# Designing a minibinder against an Hha/YmoA family protein

Our target is an Hha/YmoA family nucleoid-associated regulatory protein from Enterobacterales: MAEEKTKIEYVMQLRRCQKRETFDTVVASMKEKLSGAELFKFLSAVDHRMAELATGKYYDKVPKEVWRLVK

Our starting design is a minibinder of 94 residues: MSVEEILRELEREVLELLAEEDEENIFFLRRILRYFIEVIANVLKKEKGSPRIREELERVIDEFLRMVKEYFSEEFLRRLKEVLKRHIEKMLEQ

A model of the two together, with the target as the first chain:
Amino acid sequence: MAEEKTKIEYVMQLRRCQKRETFDTVVASMKEKLSGAELFKFLSAVDHRMAELATGKYYDKVPKEVWRLVK
Amino acid sequence: MSVEEILRELEREVLELLAEEDEENIFFLRRILRYFIEVIANVLKKEKGSPRIREELERVIDEFLRMVKEYFSEEFLRRLKEVLKRHIEKMLEQ
Repeated sequence: MAEEKTKIEYVMQLRRCQKRETFDTVVASMKEKLSGAELFKFLSAVDHRMAELATGKYYDKVPKEVWRLVK
Repeated sequence: MSVEEILRELEREVLELLAEEDEENIFFLRRILRYFIEVIANVLKKEKGSPRIREELERVIDEFLRMVKEYFSEEFLRRLKEVLKRHIEKMLEQ
């Protein structure tokens, strides 16, 4: 049985990355491991974490206005 | 029509559904749509020939709808789902 995670569980995993290089490495590794709906969920969590990094704040739900700040 | 062309058409139609939405909803949905397109392309590449490819693509659609449901009306979500499913069917016919 494959283990599924929620989007926020992926976000919490990504919050553990202390350096951008580590973050990039984890993202690349997970993109190779995951597929389909689970990959989509993970990529959404990456975007969520990028929003947190852009603003210096943790969010449970990223406010819509923050998305303008994410590249 | 290639898969790439079908994906561009899908994006155009989704953006047309957004014509009367506020700017922040448009920006948010465009970001999620980008990931959706990347994942659909990945499934079509990696799972070519799989008897379960349709089920997997439909699960990606379901996840997309779940992620955006609190920001959009039920009627919008129904239309979005129809657009996504129609284009997926086109891609499976290639």

The site has a hydrophobic stretch, formed by the target's L39, F40 and L43, along with the aromatic W67. Its charged residues include the acidic D47 and E65 and the basic K41, K61, K64 and R68. The binder meets this surface mainly with its second and third helices.

Every structure and verdict here is a model's prediction, and none is a laboratory measurement. Each candidate adds one substitution to the best design so far and is compared with it.

## F27→M

We begin in the binder's helix 2 with F27→M, and the model finds the candidate about as likely to bind as the start. Phenylalanine lies against the target's R68, and methionine does the same. This contact apparently needs no aromatic ring, and we keep F27.

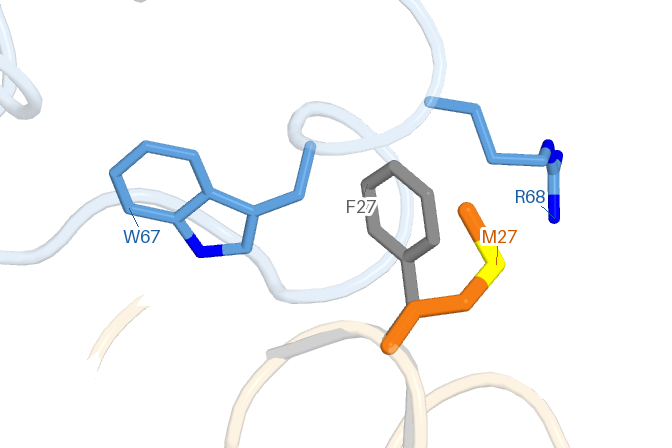
F27→M near the target's W67 and R68, with the old side chain in gray, the new one in orange and target residues in blue. In every panel, a dashed line is a polar contact in that particular model; the text counts only contacts that most of the models share.

## R31→K

R31→K, a turn further along, leaves the predicted chance of binding essentially unchanged. Arginine forms a salt bridge with the target's D47, touches its V70 and hydrogen-bonds to that residue's backbone. Lysine retains only the salt bridge, so the V70 contacts seem dispensable. R31 stays.

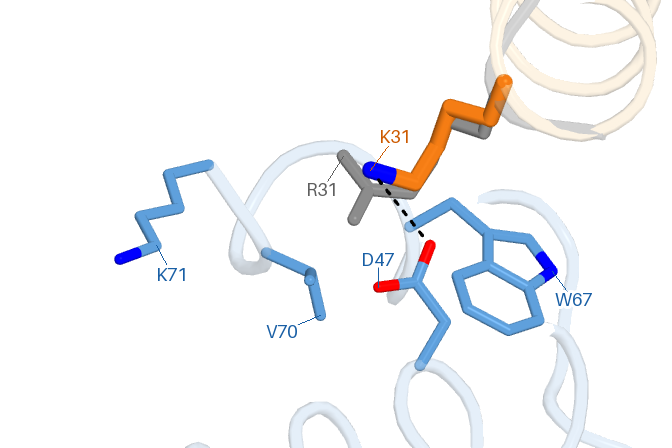
R31→K with the target's D47, W67, V70 and K71.

## Y35→H

With Y35→H, also in helix 2, the candidate is more likely to bind, by the model. Both rings rest against the target's F40, L43 and D47, and both hydrogen-bond to D47. Elsewhere, the binder's M67 trades the target's F40 for K7, its F36 leaves F40, and its R31 loses the hydrogen bond to V70.

These contacts offer no clear explanation, though a less bulky polar side chain may fit more comfortably here. We carry H35 forward in the best design so far.

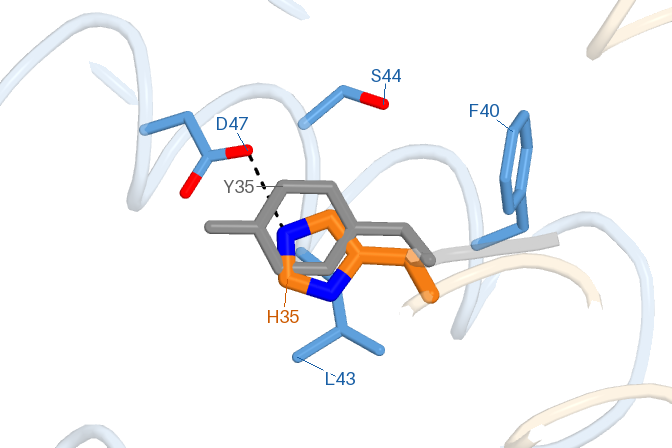
Y35→H among the target's F40, L43, S44 and D47.

## F27→Y

Back at binder position 27, F27→Y makes binding neither more nor less likely in the model. Tyrosine leans on the target's R68 as phenylalanine does, and its hydroxyl gains no hydrogen bond to the target. We leave F27 in place.

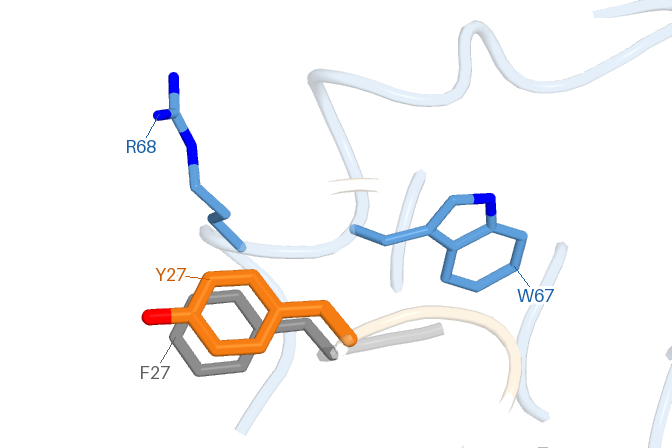
F27→Y beside the target's W67 and R68.

## H35→K

Next is H35→K, which the model rates about as likely to bind as the best design so far. Lysine still touches the target's F40 and L43, and it replaces histidine's hydrogen bond to D47 with a salt bridge. The position seems to accept either way of pairing nonpolar contact with a partner for the acid. H35 remains.

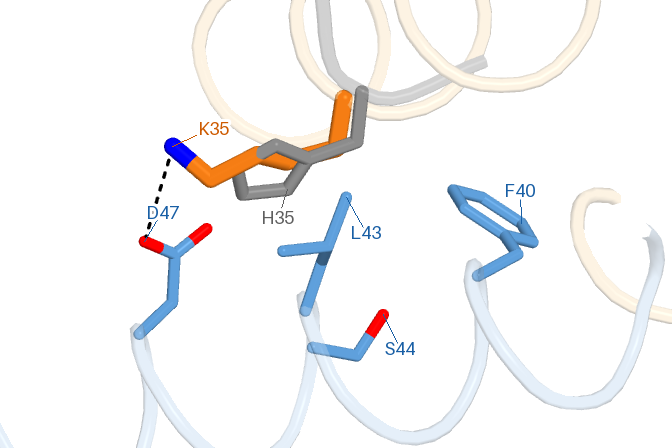
H35→K with the target's F40, L43, S44 and D47.

## R31→E

R31→E reverses a charge in helix 2, and the model judges the result less likely to bind. Where arginine pairs with the target's D47 and touches V70, glutamate puts a negative charge right beside D47. It does find a salt bridge with the target's K71, but repulsion between the acids probably outweighs that. We discard the substitution.

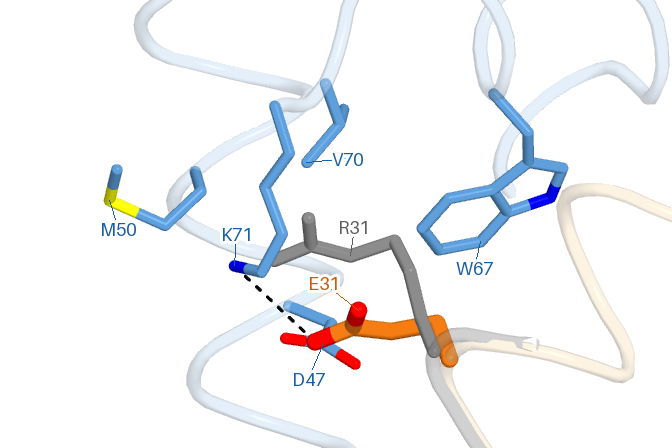
R31→E near the target's D47, M50, W67, V70 and K71.

## R31→Q

For R31→Q, the predicted likelihood of binding holds about level. Glutamine only grazes the target's D47, giving up both the salt bridge and the V70 contact. Now compare the variants: arginine, lysine and glutamine fare alike, while glutamate falls behind. Avoiding a negative charge here seems to matter more than making a salt bridge. We stay with R31.

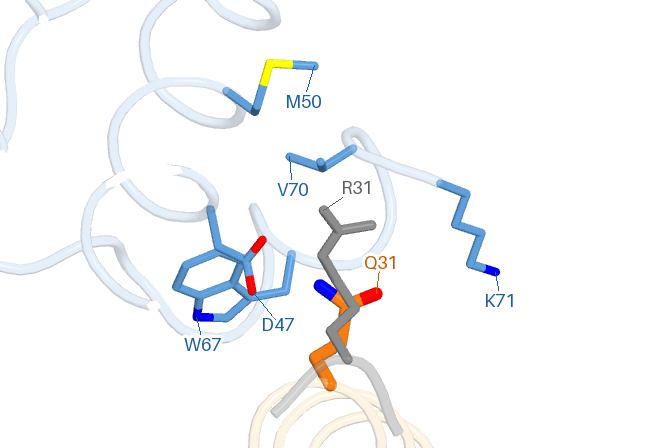
R31→Q with the target's D47, M50, W67, V70 and K71.

## F28→Y

The model sees no real change in the chance of binding with F28→Y. This helix 2 residue sits against the target's W67 with either ring. The aromatic contact survives, the hydroxyl brings no evident benefit, and F28 is retained.

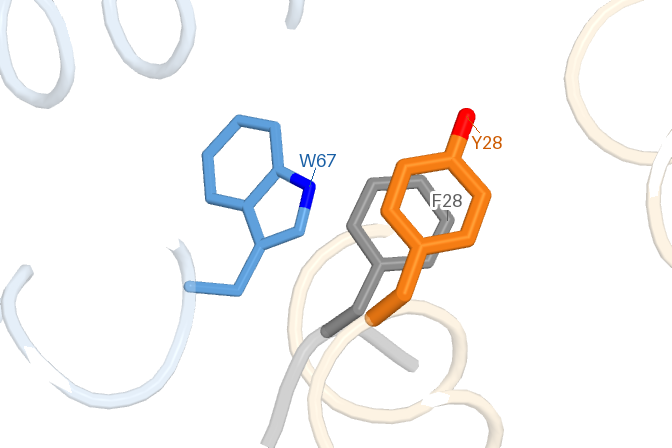
F28→Y next to the target's W67.

## E70→D

Moving to the binder's helix 3, E70→D gives a candidate about equally likely to bind, by the model. Glutamate touches the target's K61 and forms a salt bridge with it, and the shorter aspartate manages both. Lysine's flexibility may absorb the difference in reach. We keep E70.

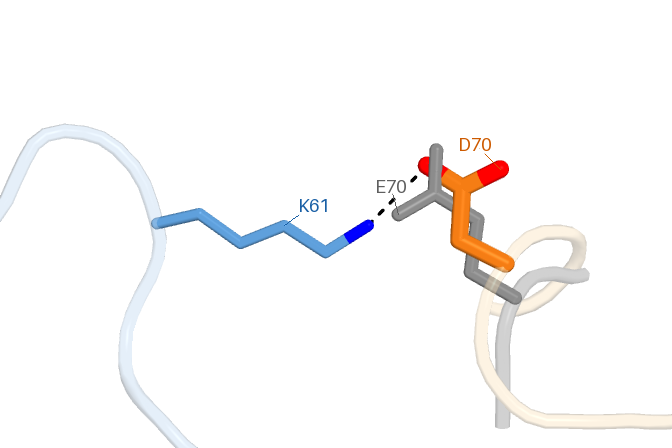
E70→D beside the target's K61.

## N42→Y

N42→Y, in helix 2, has little effect on how likely the model thinks binding is. Asparagine just brushes the target's S35 and L39, and tyrosine, despite its size, finds no lasting contact. A salt bridge appears elsewhere, between the binder's R59 and the target's E4, without changing the verdict. N42 stays.

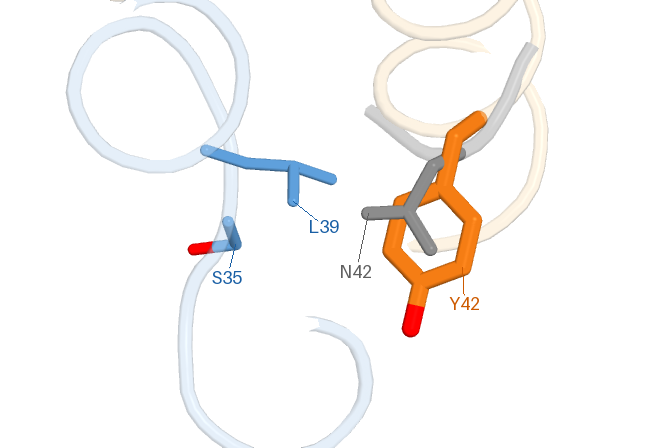
N42→Y near the target's S35 and L39.

## E63→T

After E63→T in helix 3, binding is predicted to be about as likely as before. Glutamate lies against the target's F40, while threonine touches both F40 and K41. A negative charge appears unnecessary here, even with a lysine close by. We continue with E63.

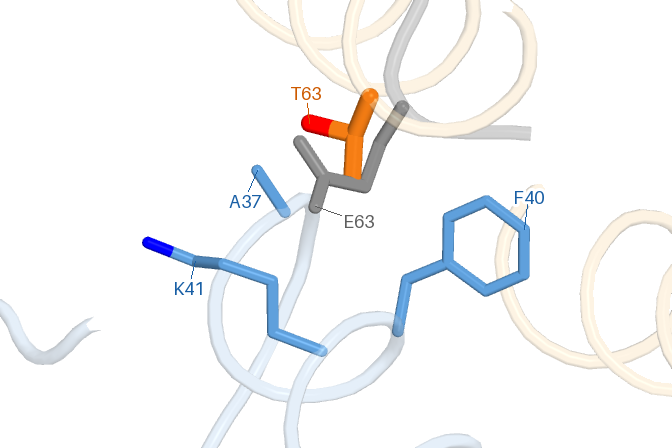
E63→T with the target's A37, F40 and K41.

## E23→R

E23→R, at the start of helix 2, leaves the candidate no more or less likely to bind in the model's view. Glutamate has a salt bridge with the target's R68, whereas arginine makes no consistent contact. The binder's E24 also slips away from the target's K64 and E65. These peripheral contacts seem to count for little, and E23 remains.

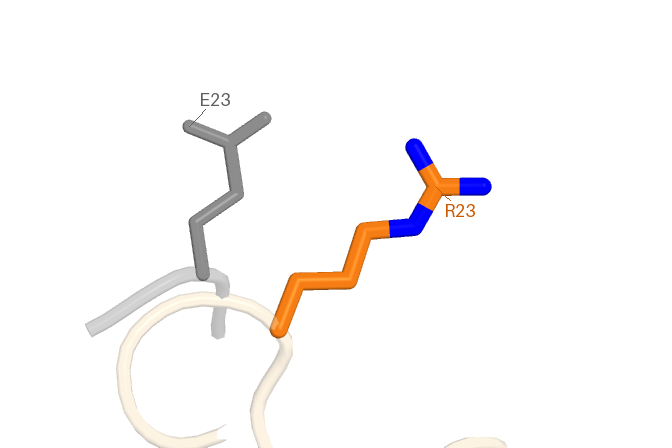
E23→R, with the old binder laid onto the new pose and no target residue close enough to be drawn.

## E63→R

Returning to helix 3, E63→R makes binding less likely, according to the model. Arginine keeps glutamate's contact with the target's F40, but it also brings a positive charge up against K41. The binder's E24 loses the target's K64 and E65, although that also happens with E23→R at no apparent cost.

Since neutral threonine is tolerated here, repulsion from K41 is a better explanation than the loss of the acid. We reject the substitution.

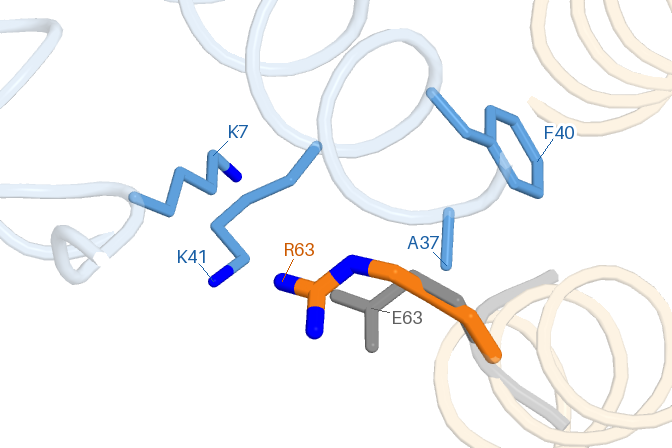
E63→R among the target's K7, A37, F40 and K41.

## V43→Q

By the model, V43→Q in helix 2 leaves the odds of binding much the same. Valine hardly reaches the target's G36, while the longer glutamine hydrogen-bonds to its backbone. An exposed hydrogen bond competes with water, which may be why it adds so little. The binder keeps V43.

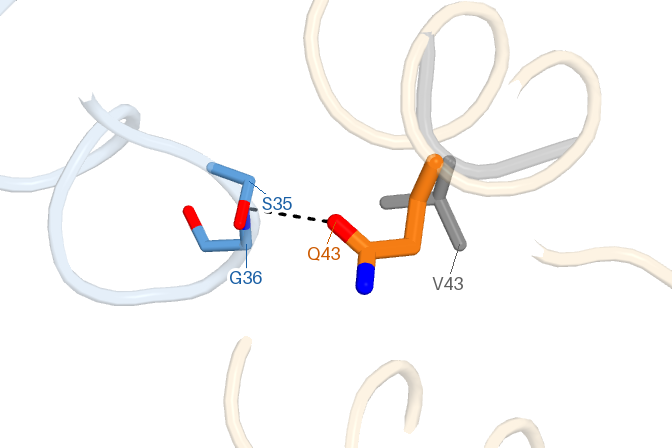
V43→Q near the target's S35 and G36.

## I32→F

Now consider I32→F, again in helix 2, with a predicted chance of binding close to that of the best design so far. Isoleucine touches the target's F40, and phenylalanine extends the contact to S44 and W67. Meanwhile the binder's V60 loses touch with F40. The larger ring may simply redistribute the packing, and we keep I32.

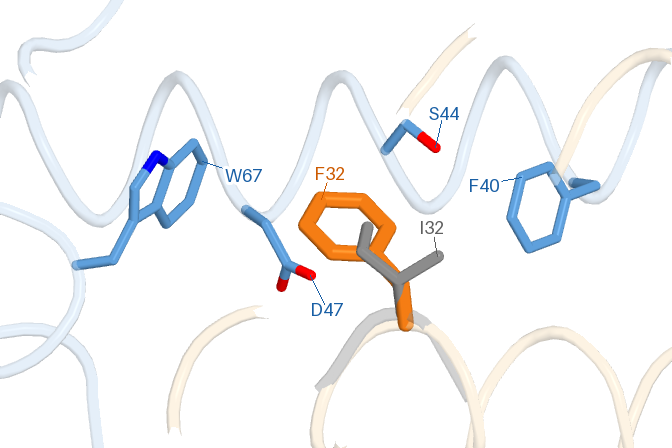
I32→F with the target's F40, S44, D47 and W67.

## V39→A

V39→A yields a candidate that the model considers more likely to bind. In helix 2, valine contacts the target's G36, L39 and F40, while alanine touches only F40. Around it, though, the binder's F36 meets the target's F40, its E38 meets L43 and its N42 meets S35. The binder's E56 loses its hold on the target's G36 and A37, and its E70 loses the salt bridge with K61.

One reading is that trimming the branched side chain lets this stretch of helix settle closer to the target. A39 joins H35 in the best design so far.

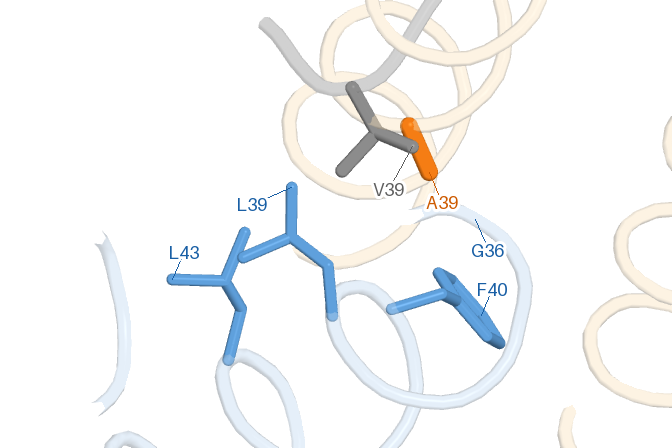
V39→A facing the target's G36, L39, F40 and L43.

## F64→Q

With F64→Q in helix 3, the model's likelihood of binding falls. Glutamine still touches the target's F40, but it offers a polar amide in place of an aromatic ring. The binder's E38 and E70 regain salt bridges with the target's K31 and K61, and E70 loses a backbone hydrogen bond to K61.

Poorer hydrophobic packing around the target's F40 is the probable cost, perhaps along with a looser binder core. We retain F64.

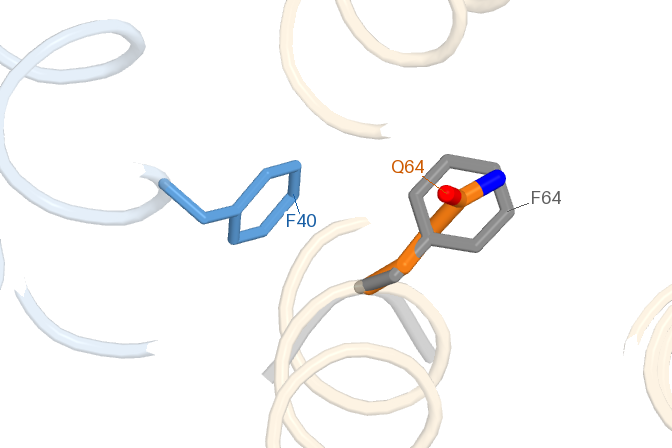
F64→Q beside the target's F40.

## E24→D

E24→D, early in helix 2, is about neutral for the predicted chance of binding. Glutamate lies along the target's K64, E65 and R68. Aspartate still touches K64 and E65 and forms a salt bridge with R68, but its charge sits close to that of E65. Attraction and repulsion may cancel, and E24 stays.

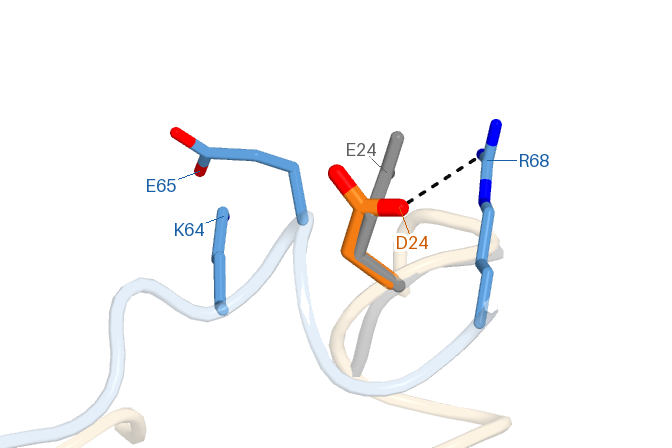
E24→D with the target's K64, E65 and R68.

## The resulting design

The best design overall carries Y35→H/V39→A: MSVEEILRELEREVLELLAEEDEENIFFLRRILRHFIEAIANVLKKEKGSPRIREELERVIDEFLRMVKEYFSEEFLRRLKEVLKRHIEKMLEQ

The model finds it far more likely to bind than the starting design and is confident of its interface.

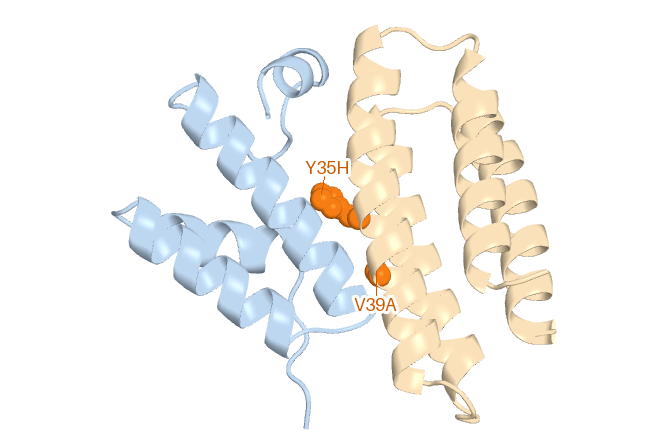
The whole final complex, with the target in pale blue, the binder in pale orange and the side chains that differ from the start as orange spheres.

## What the predictions favor

The predictions favor a close, largely nonpolar fit around the target's F40, built from the binder's I32, H35, F36, A39, E63, F64 and M67. Within that group, position 64 does better with phenylalanine than with glutamine, and position 39 with alanine than with valine. Position 35 suits histidine or lysine, which cover the target's F40 and L43 while engaging D47, and histidine is preferred to the bulkier tyrosine.

Beyond this center, the binder's F28 and Y71 meet the target's W67, with either phenylalanine or tyrosine serving at 28. The target's R68 accepts an aromatic ring or methionine from binder position 27. The binder's D22 and E23 pair with the target's K64 and R68, although changes to peripheral salt bridges and hydrogen bonds generally make little predicted difference.

The charges to avoid are an acid at binder position 31, beside the target's D47, and a base at position 63, beside its K41. A neutral polar residue is tolerated at either. Added bulk at 32 or 42 brings no predicted gain, so the model favors a snug fit around the target's F40 with compatible charges on either side.